The target is a bacterial HEPN domain-containing protein.

Target sequence: MTVDTVKTIAYWRESAAYDLETGQTLLRSKKYPYALFFGHLAIEKLLKALVVRHSGGHAPYSHSLVMLAGKTGLALPEAMIDQLAEFMEFHTEARYPDAKMDFYQKCTREFARGKFKEVKKVYTWLLKKSGI

Starting binder: SERLRRLRLRTDDTGGKILGRAVARALRAFPDIDPESYDRRIIPVRRSFRSYFRRQAARAGGRLSRRQLAEAYERALRGVRRLLRQIAAEQAAQ

All structures and binding effects here are computed, not measured.

R28V with R47M: good idea or bad idea for binding?

Result: Bad idea; predicted binding drops steeply. R28, in the binder's first helix, forms a salt bridge with the target's E78, and R47, in the second, rests against the target's D98. The mutant cannot be placed reliably on the target. Both swaps remove a positive charge beside an acid, so either could be responsible.

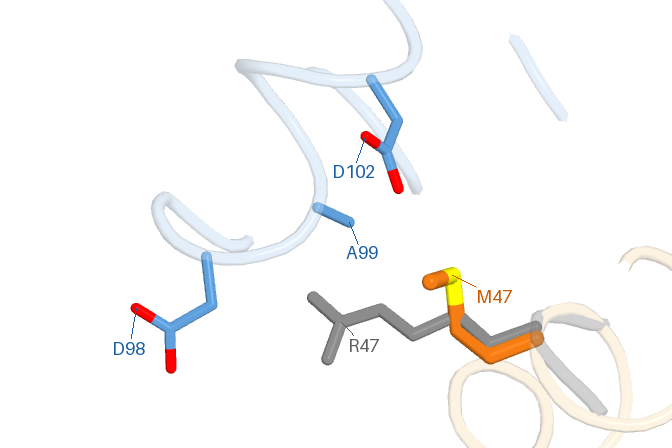
R47M overlaid on the earlier complex, with the old side chain gray, the new one orange, and target residues D98, A99 and D102 blue. Here and below, any dashes link polar atoms that lie close in one sampled model; a bond that most other predictions lack is treated as absent in the text.

Could L27F with R47L boost the binder's predicted affinity?

Result: No, it is predicted to weaken binding greatly. L27, in the first helix, nestles against the target's V66 and M67, and the mutant has no convincing docked position. Phenylalanine may crowd that hydrophobic patch, or leucine may be a poor neighbor for the target's D98.

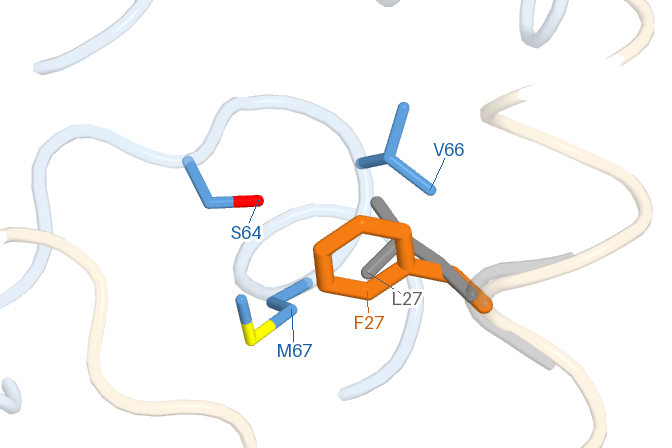
L27F overlaid on the earlier complex, near the target's V66 and M67.

Does D39S raise, lower or preserve binding?

Result: It lowers predicted binding sharply. D39, in the second helix, lies against the target's T92, and with serine the placement becomes uncertain. This lone swap suggests that aspartate's charge or extra reach matters.

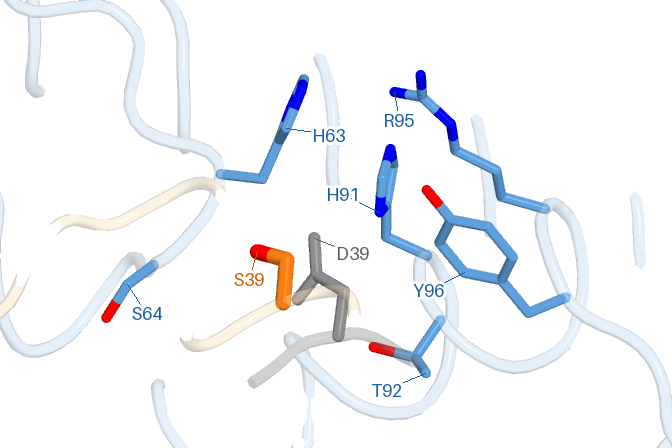
D39S beside the target's H63, T92 and R95.

Are L9Y and K17L a good idea together?

Result: A bad one; computed binding plunges. In the first helix, L9 touches the target's F111, while K17 sits near the target's like-charged K115. Removing that repulsion sounds helpful, yet no dependable complex emerges, and the old contacts do not explain why.

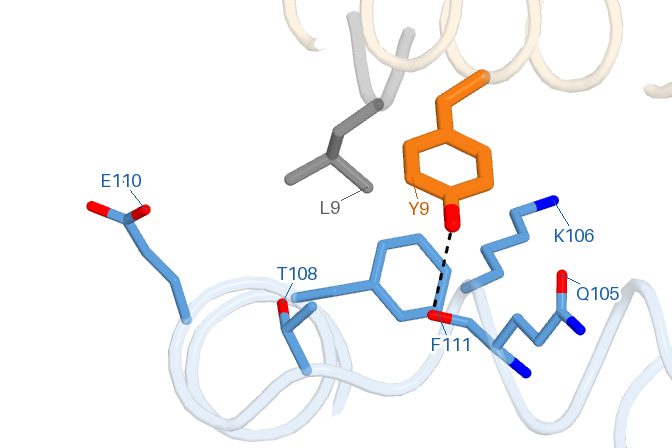
L9Y near the target's K106, T108 and F111.

Could I33F with I42E strengthen modelled binding?

Result: No, it is expected to weaken it severely. I33, in the loop after the first helix, leans on the target's M67, and I42, in the second helix, grazes the target's T92. The mutant finds no clear docking site. Either the bulky ring or the new charge in a hydrophobic position could be the cause.

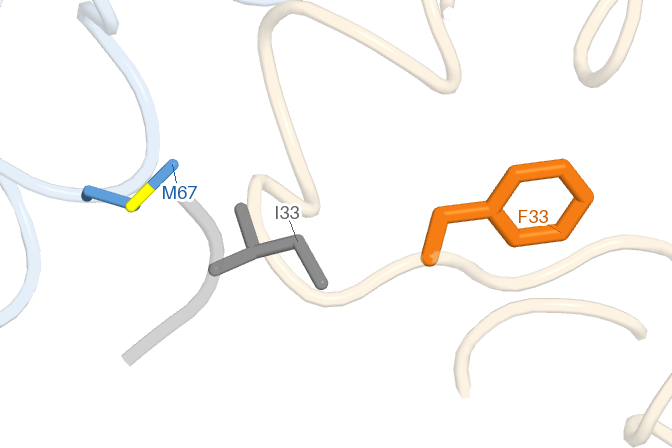
I33F overlaid on the earlier complex, beside the target's M67.

Do Y52W and E74R raise, lower or preserve binding?

Result: They roughly preserve it in the prediction. These positions, in the binder's second and third helices, make no lasting contact with the target before or after, which probably explains the tolerance. The starting binder remains the working design.

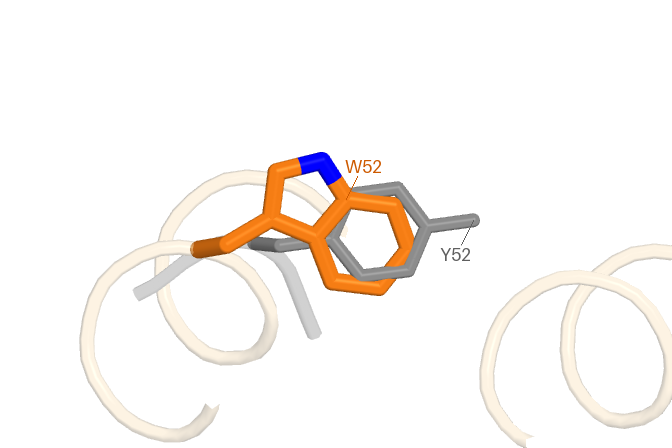
Y52W, with no target residue close enough to draw.

What about E36D: good idea or bad?

Result: Good idea; predicted affinity rises, and this mutant becomes the working design. E36, early in the second helix, only brushes the target's R95. Aspartate keeps the charge on a shorter side chain but has no consistent target contact, so its own contacts do not explain the gain.

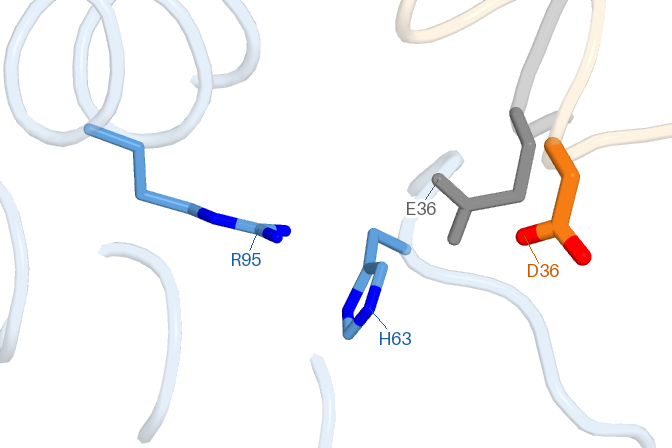
E36D near the target's H63 and R95.

Could R28N with R47K improve computed affinity?

Result: No, a large loss is expected. In the working design, R28 pairs with the target's E78, while R47 forms a salt bridge with the target's E93, hydrogen-bonds to its Y96 backbone and touches its D98. The mutant cannot be docked with confidence. Lysine keeps the charge but lacks arginine's broad hydrogen-bonding tip, though losing R28 could also account for the result.

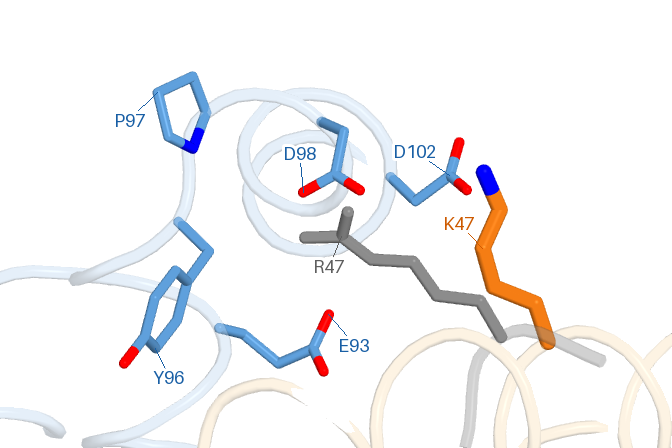
R47K among the target's E93, Y96 and D98.

Does Y38F raise, lower or preserve binding?

Result: It lowers modelled binding greatly. Y38, in the second helix, presses against the target's M88, which phenylalanine hardly reaches. The binder's V23 and A24 also lose the target's A85 and I81, and a new salt bridge from binder R8 to target D102 does not compensate. Only a hydroxyl is removed, so it may help seat the ring and the neighboring helix.

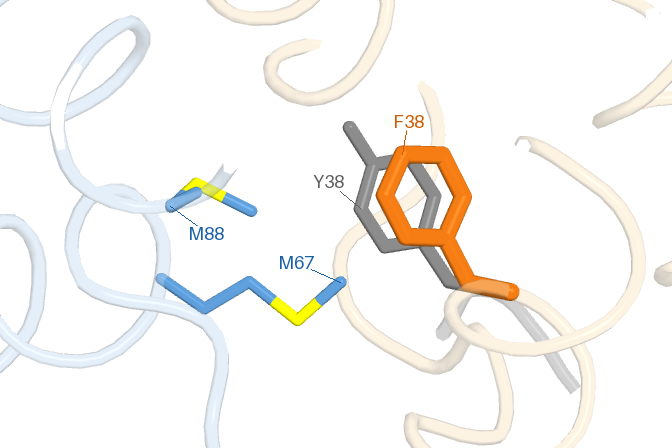
Y38F beside the target's M67 and M88.

D12G with D39R: good idea or bad?

Result: Bad idea; predicted binding falls a long way. In the first helix, glycine gives up D12's contact with the target's K106. D39 lightly touches the target's H63 and T92, whereas R39 meets its F37 and hydrogen-bonds to its F90 and T92 backbone, with the binder docked differently. New hydrogen bonds need not mean a better interface.

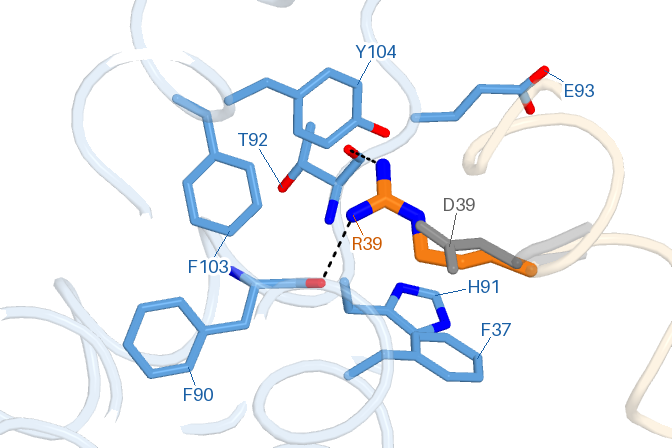
D39R, with the old binder overlaid on the new arrangement, near the target's F37, F90 and T92.

Could L9Q boost predicted binding?

Result: No, binding is expected to stay about level, and the swap is not kept. L9 now rests on the target's K106 and T108; glutamine instead hydrogen-bonds to T108 and touches F111 on the target. This looks like an even trade at a position that accepts a polar side chain.

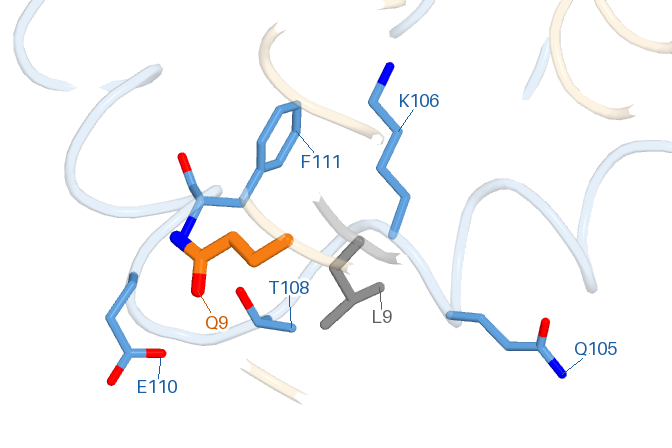
L9Q near the target's K106, T108 and F111.

Does R47N raise, lower or preserve binding?

Result: It lowers predicted binding drastically, leaving no trustworthy complex. Short, neutral asparagine presumably cannot replace arginine's links to the target's E93, Y96 and D98. Unlike the earlier swaps at 47, this one comes alone, showing that losing this arginine can be enough.

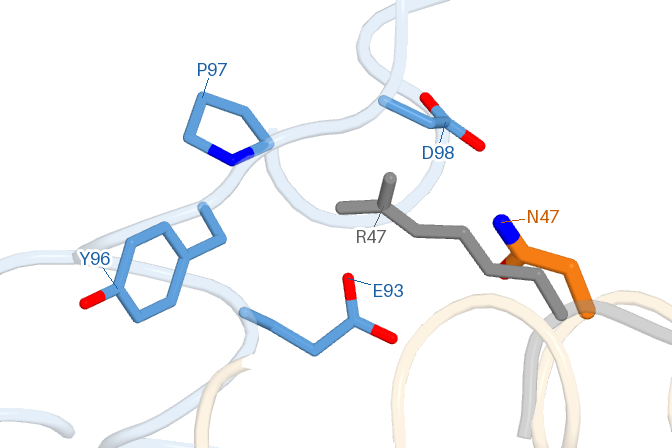
R47N near the target's E93, Y96 and D98.

Is P35D with R59A a good idea?

Result: It is; computed affinity rises, and both swaps join the working design. P35, at the start of the second helix, simply touches the target's S62. Aspartate hydrogen-bonds to that serine and to the target's H63 backbone, fitting against both loop residues. The binder's D36 gains a salt bridge with target R95, and D39 a hydrogen bond to target H63, although I43 loses target T92. Position 59, farther along the helix, has no stable target contact either way, so D35 is the likelier contributor, though it is not tested alone.

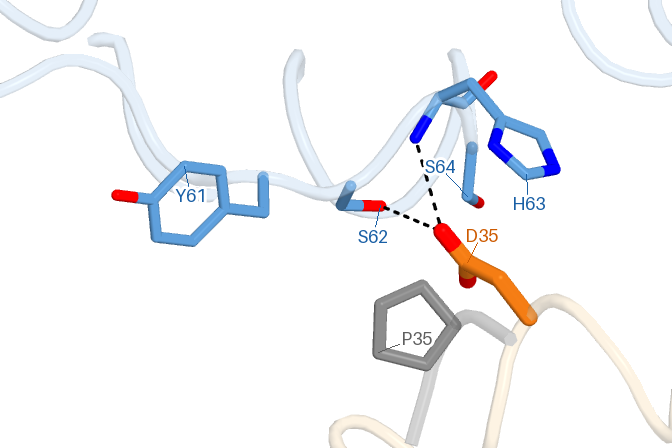
P35D beside the target's S62 and H63.

Could D35P with R50Q increase modelled affinity?

Result: No, it is predicted to cut binding sharply. Restoring proline removes the hydrogen bonds to the target's S62 and H63, and the binder's D36 and D39 lose their new links. Along the same helix, glutamine reduces R50's salt bridge with the target's D102 to a glancing touch. Both losses plausibly contribute.

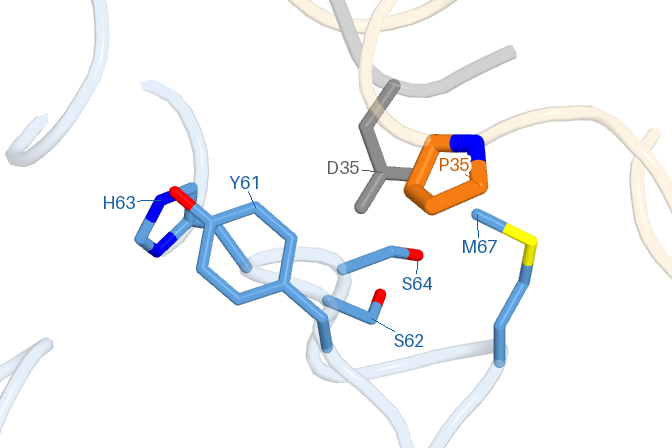
D35P beside the target's S62 and H63.

Do R25E and D35Y raise, lower or preserve binding?

Result: They lower predicted binding so far that the binder's position is unclear. R25, in the first helix, pairs with the target's D82, which glutamate should repel. Tyrosine, meanwhile, replaces the compact acid that hydrogen-bonds to the target's S62 and H63. Their effects cannot be separated.

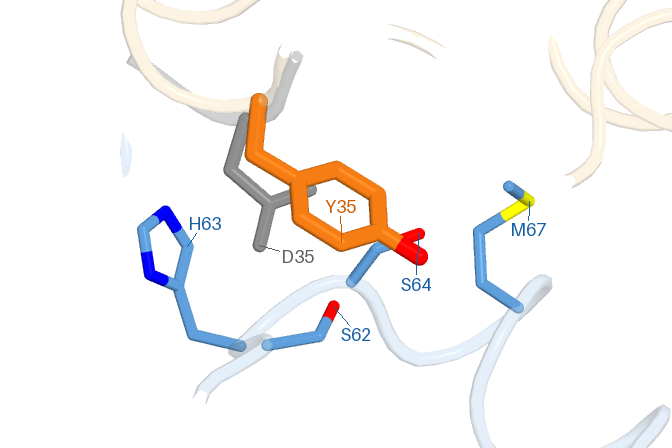
D35Y overlaid on the earlier complex, near the target's S62 and H63.

G16R with G20A: good idea or bad?

Result: Good idea; modelled affinity rises, and the working design takes both swaps. These first-helix glycines only skim the target. R16 forms a salt bridge with the target's E86 and lies along its E89 and F111, despite the nearby positive charges of its K106 and K115. A20 settles against the target's A85 and E86, while binder L9 loses target T108. The pair probably fills empty space, and replacing glycines may also steady the helix.

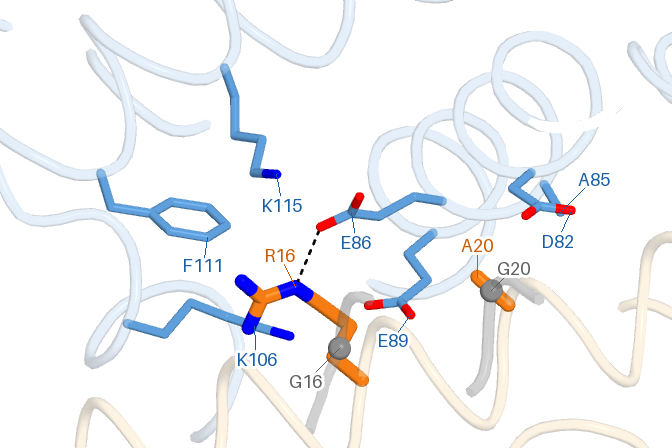
G16R and G20A near the target's A85, E86, E89 and F111.

Could R16Y with D35H tighten computed binding?

Result: No, it is expected to loosen it greatly. Y16 touches the target's E89 and K106 but loses the salt bridge with its E86. H35 touches the target's S62 and M67 without aspartate's hydrogen bonds. Elsewhere, the binder's R50 and R54 gain salt bridges while D39 loses its own with target R95. Mere contact seems a poor substitute for the matched polar partners.

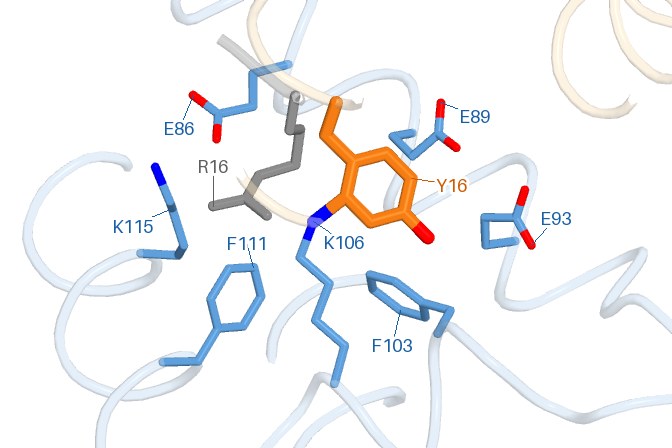
R16Y near the target's E86, E89 and K106.

Does A24F raise, lower or preserve binding?

Result: It roughly preserves predicted binding and is not carried forward. A24, in the first helix, touches the target's I81. Phenylalanine also reaches the target's A69, G70 and L76, but the binder docks differently, so the ring may be accommodated only by rearranging the interface.

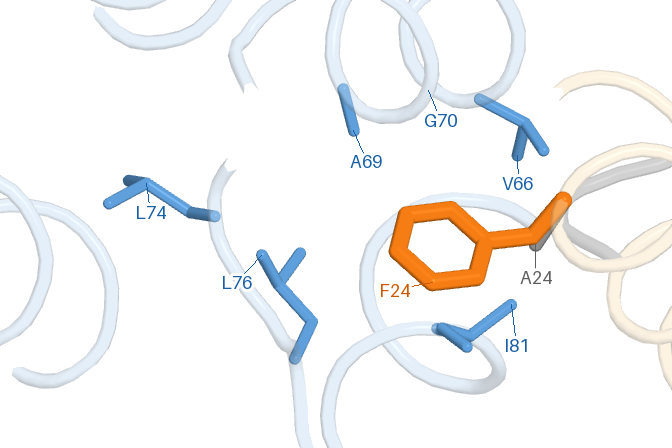
A24F, with the old binder overlaid on the new arrangement, near the target's A69, G70, L76 and I81.

Are A24I and I42E a good idea together?

Result: A bad one; predicted binding collapses, with no reliable placement. Branched isoleucine may fit poorly against the target's I81. I42 has no regular target contact here, but both mutants carrying I42E fare badly, so that swap may disturb the binder itself. Neither explanation is isolated.

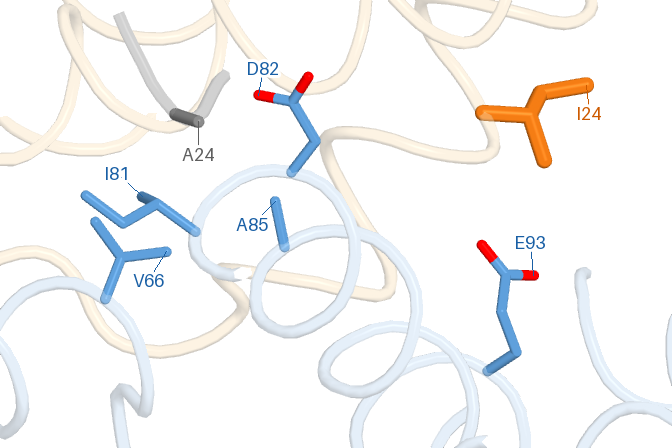
A24I overlaid on the earlier complex, near the target's I81 and A85.

The best design overall carries G16R, G20A, P35D, E36D and R59A. It is predicted to bind far better than the starting binder, with a confidently modelled interface.

Final binder: SERLRRLRLRTDDTGRKILARAVARALRAFPDIDDDSYDRRIIPVRRSFRSYFRRQAAAAGGRLSRRQLAEAYERALRGVRRLLRQIAAEQAAQ

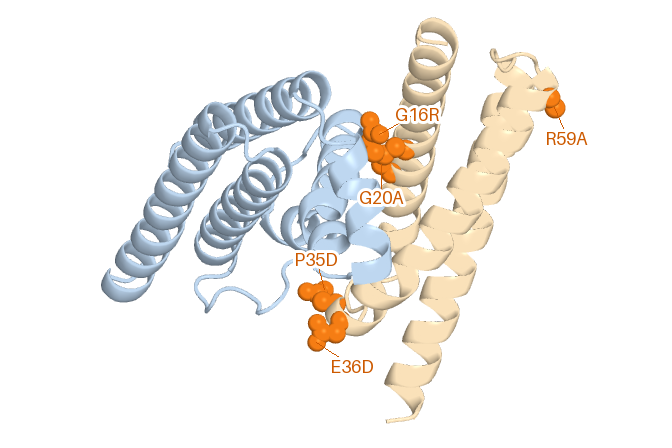
The final complex, with the target pale blue, the binder pale orange and the side chains changed from the start as orange spheres.

So what does this target want? The predictions favor positive side chains along its acidic helices: binder R16 at target E86, R25 and R28 at E78 and D82, R46 at E89 and E93, R47 at D98, and R50 at D102. Of these, only R47 is tested alone. They also favor short acids near the target's S62, H63 and R95, supplied by binder D35, D36 and D39.

Between these polar anchors, the favored design fits A20, V23 and A24 against the target's I81 and A85, L27 against its V66, Y38 against its M88, and I43 against its Y96 and A99. The predictions argue against shortening R47, dropping Y38's hydroxyl or replacing D39. Less certainly, since the swaps come in pairs, they discourage removing the other arginines, placing a ring at 35 or putting an acid at 42.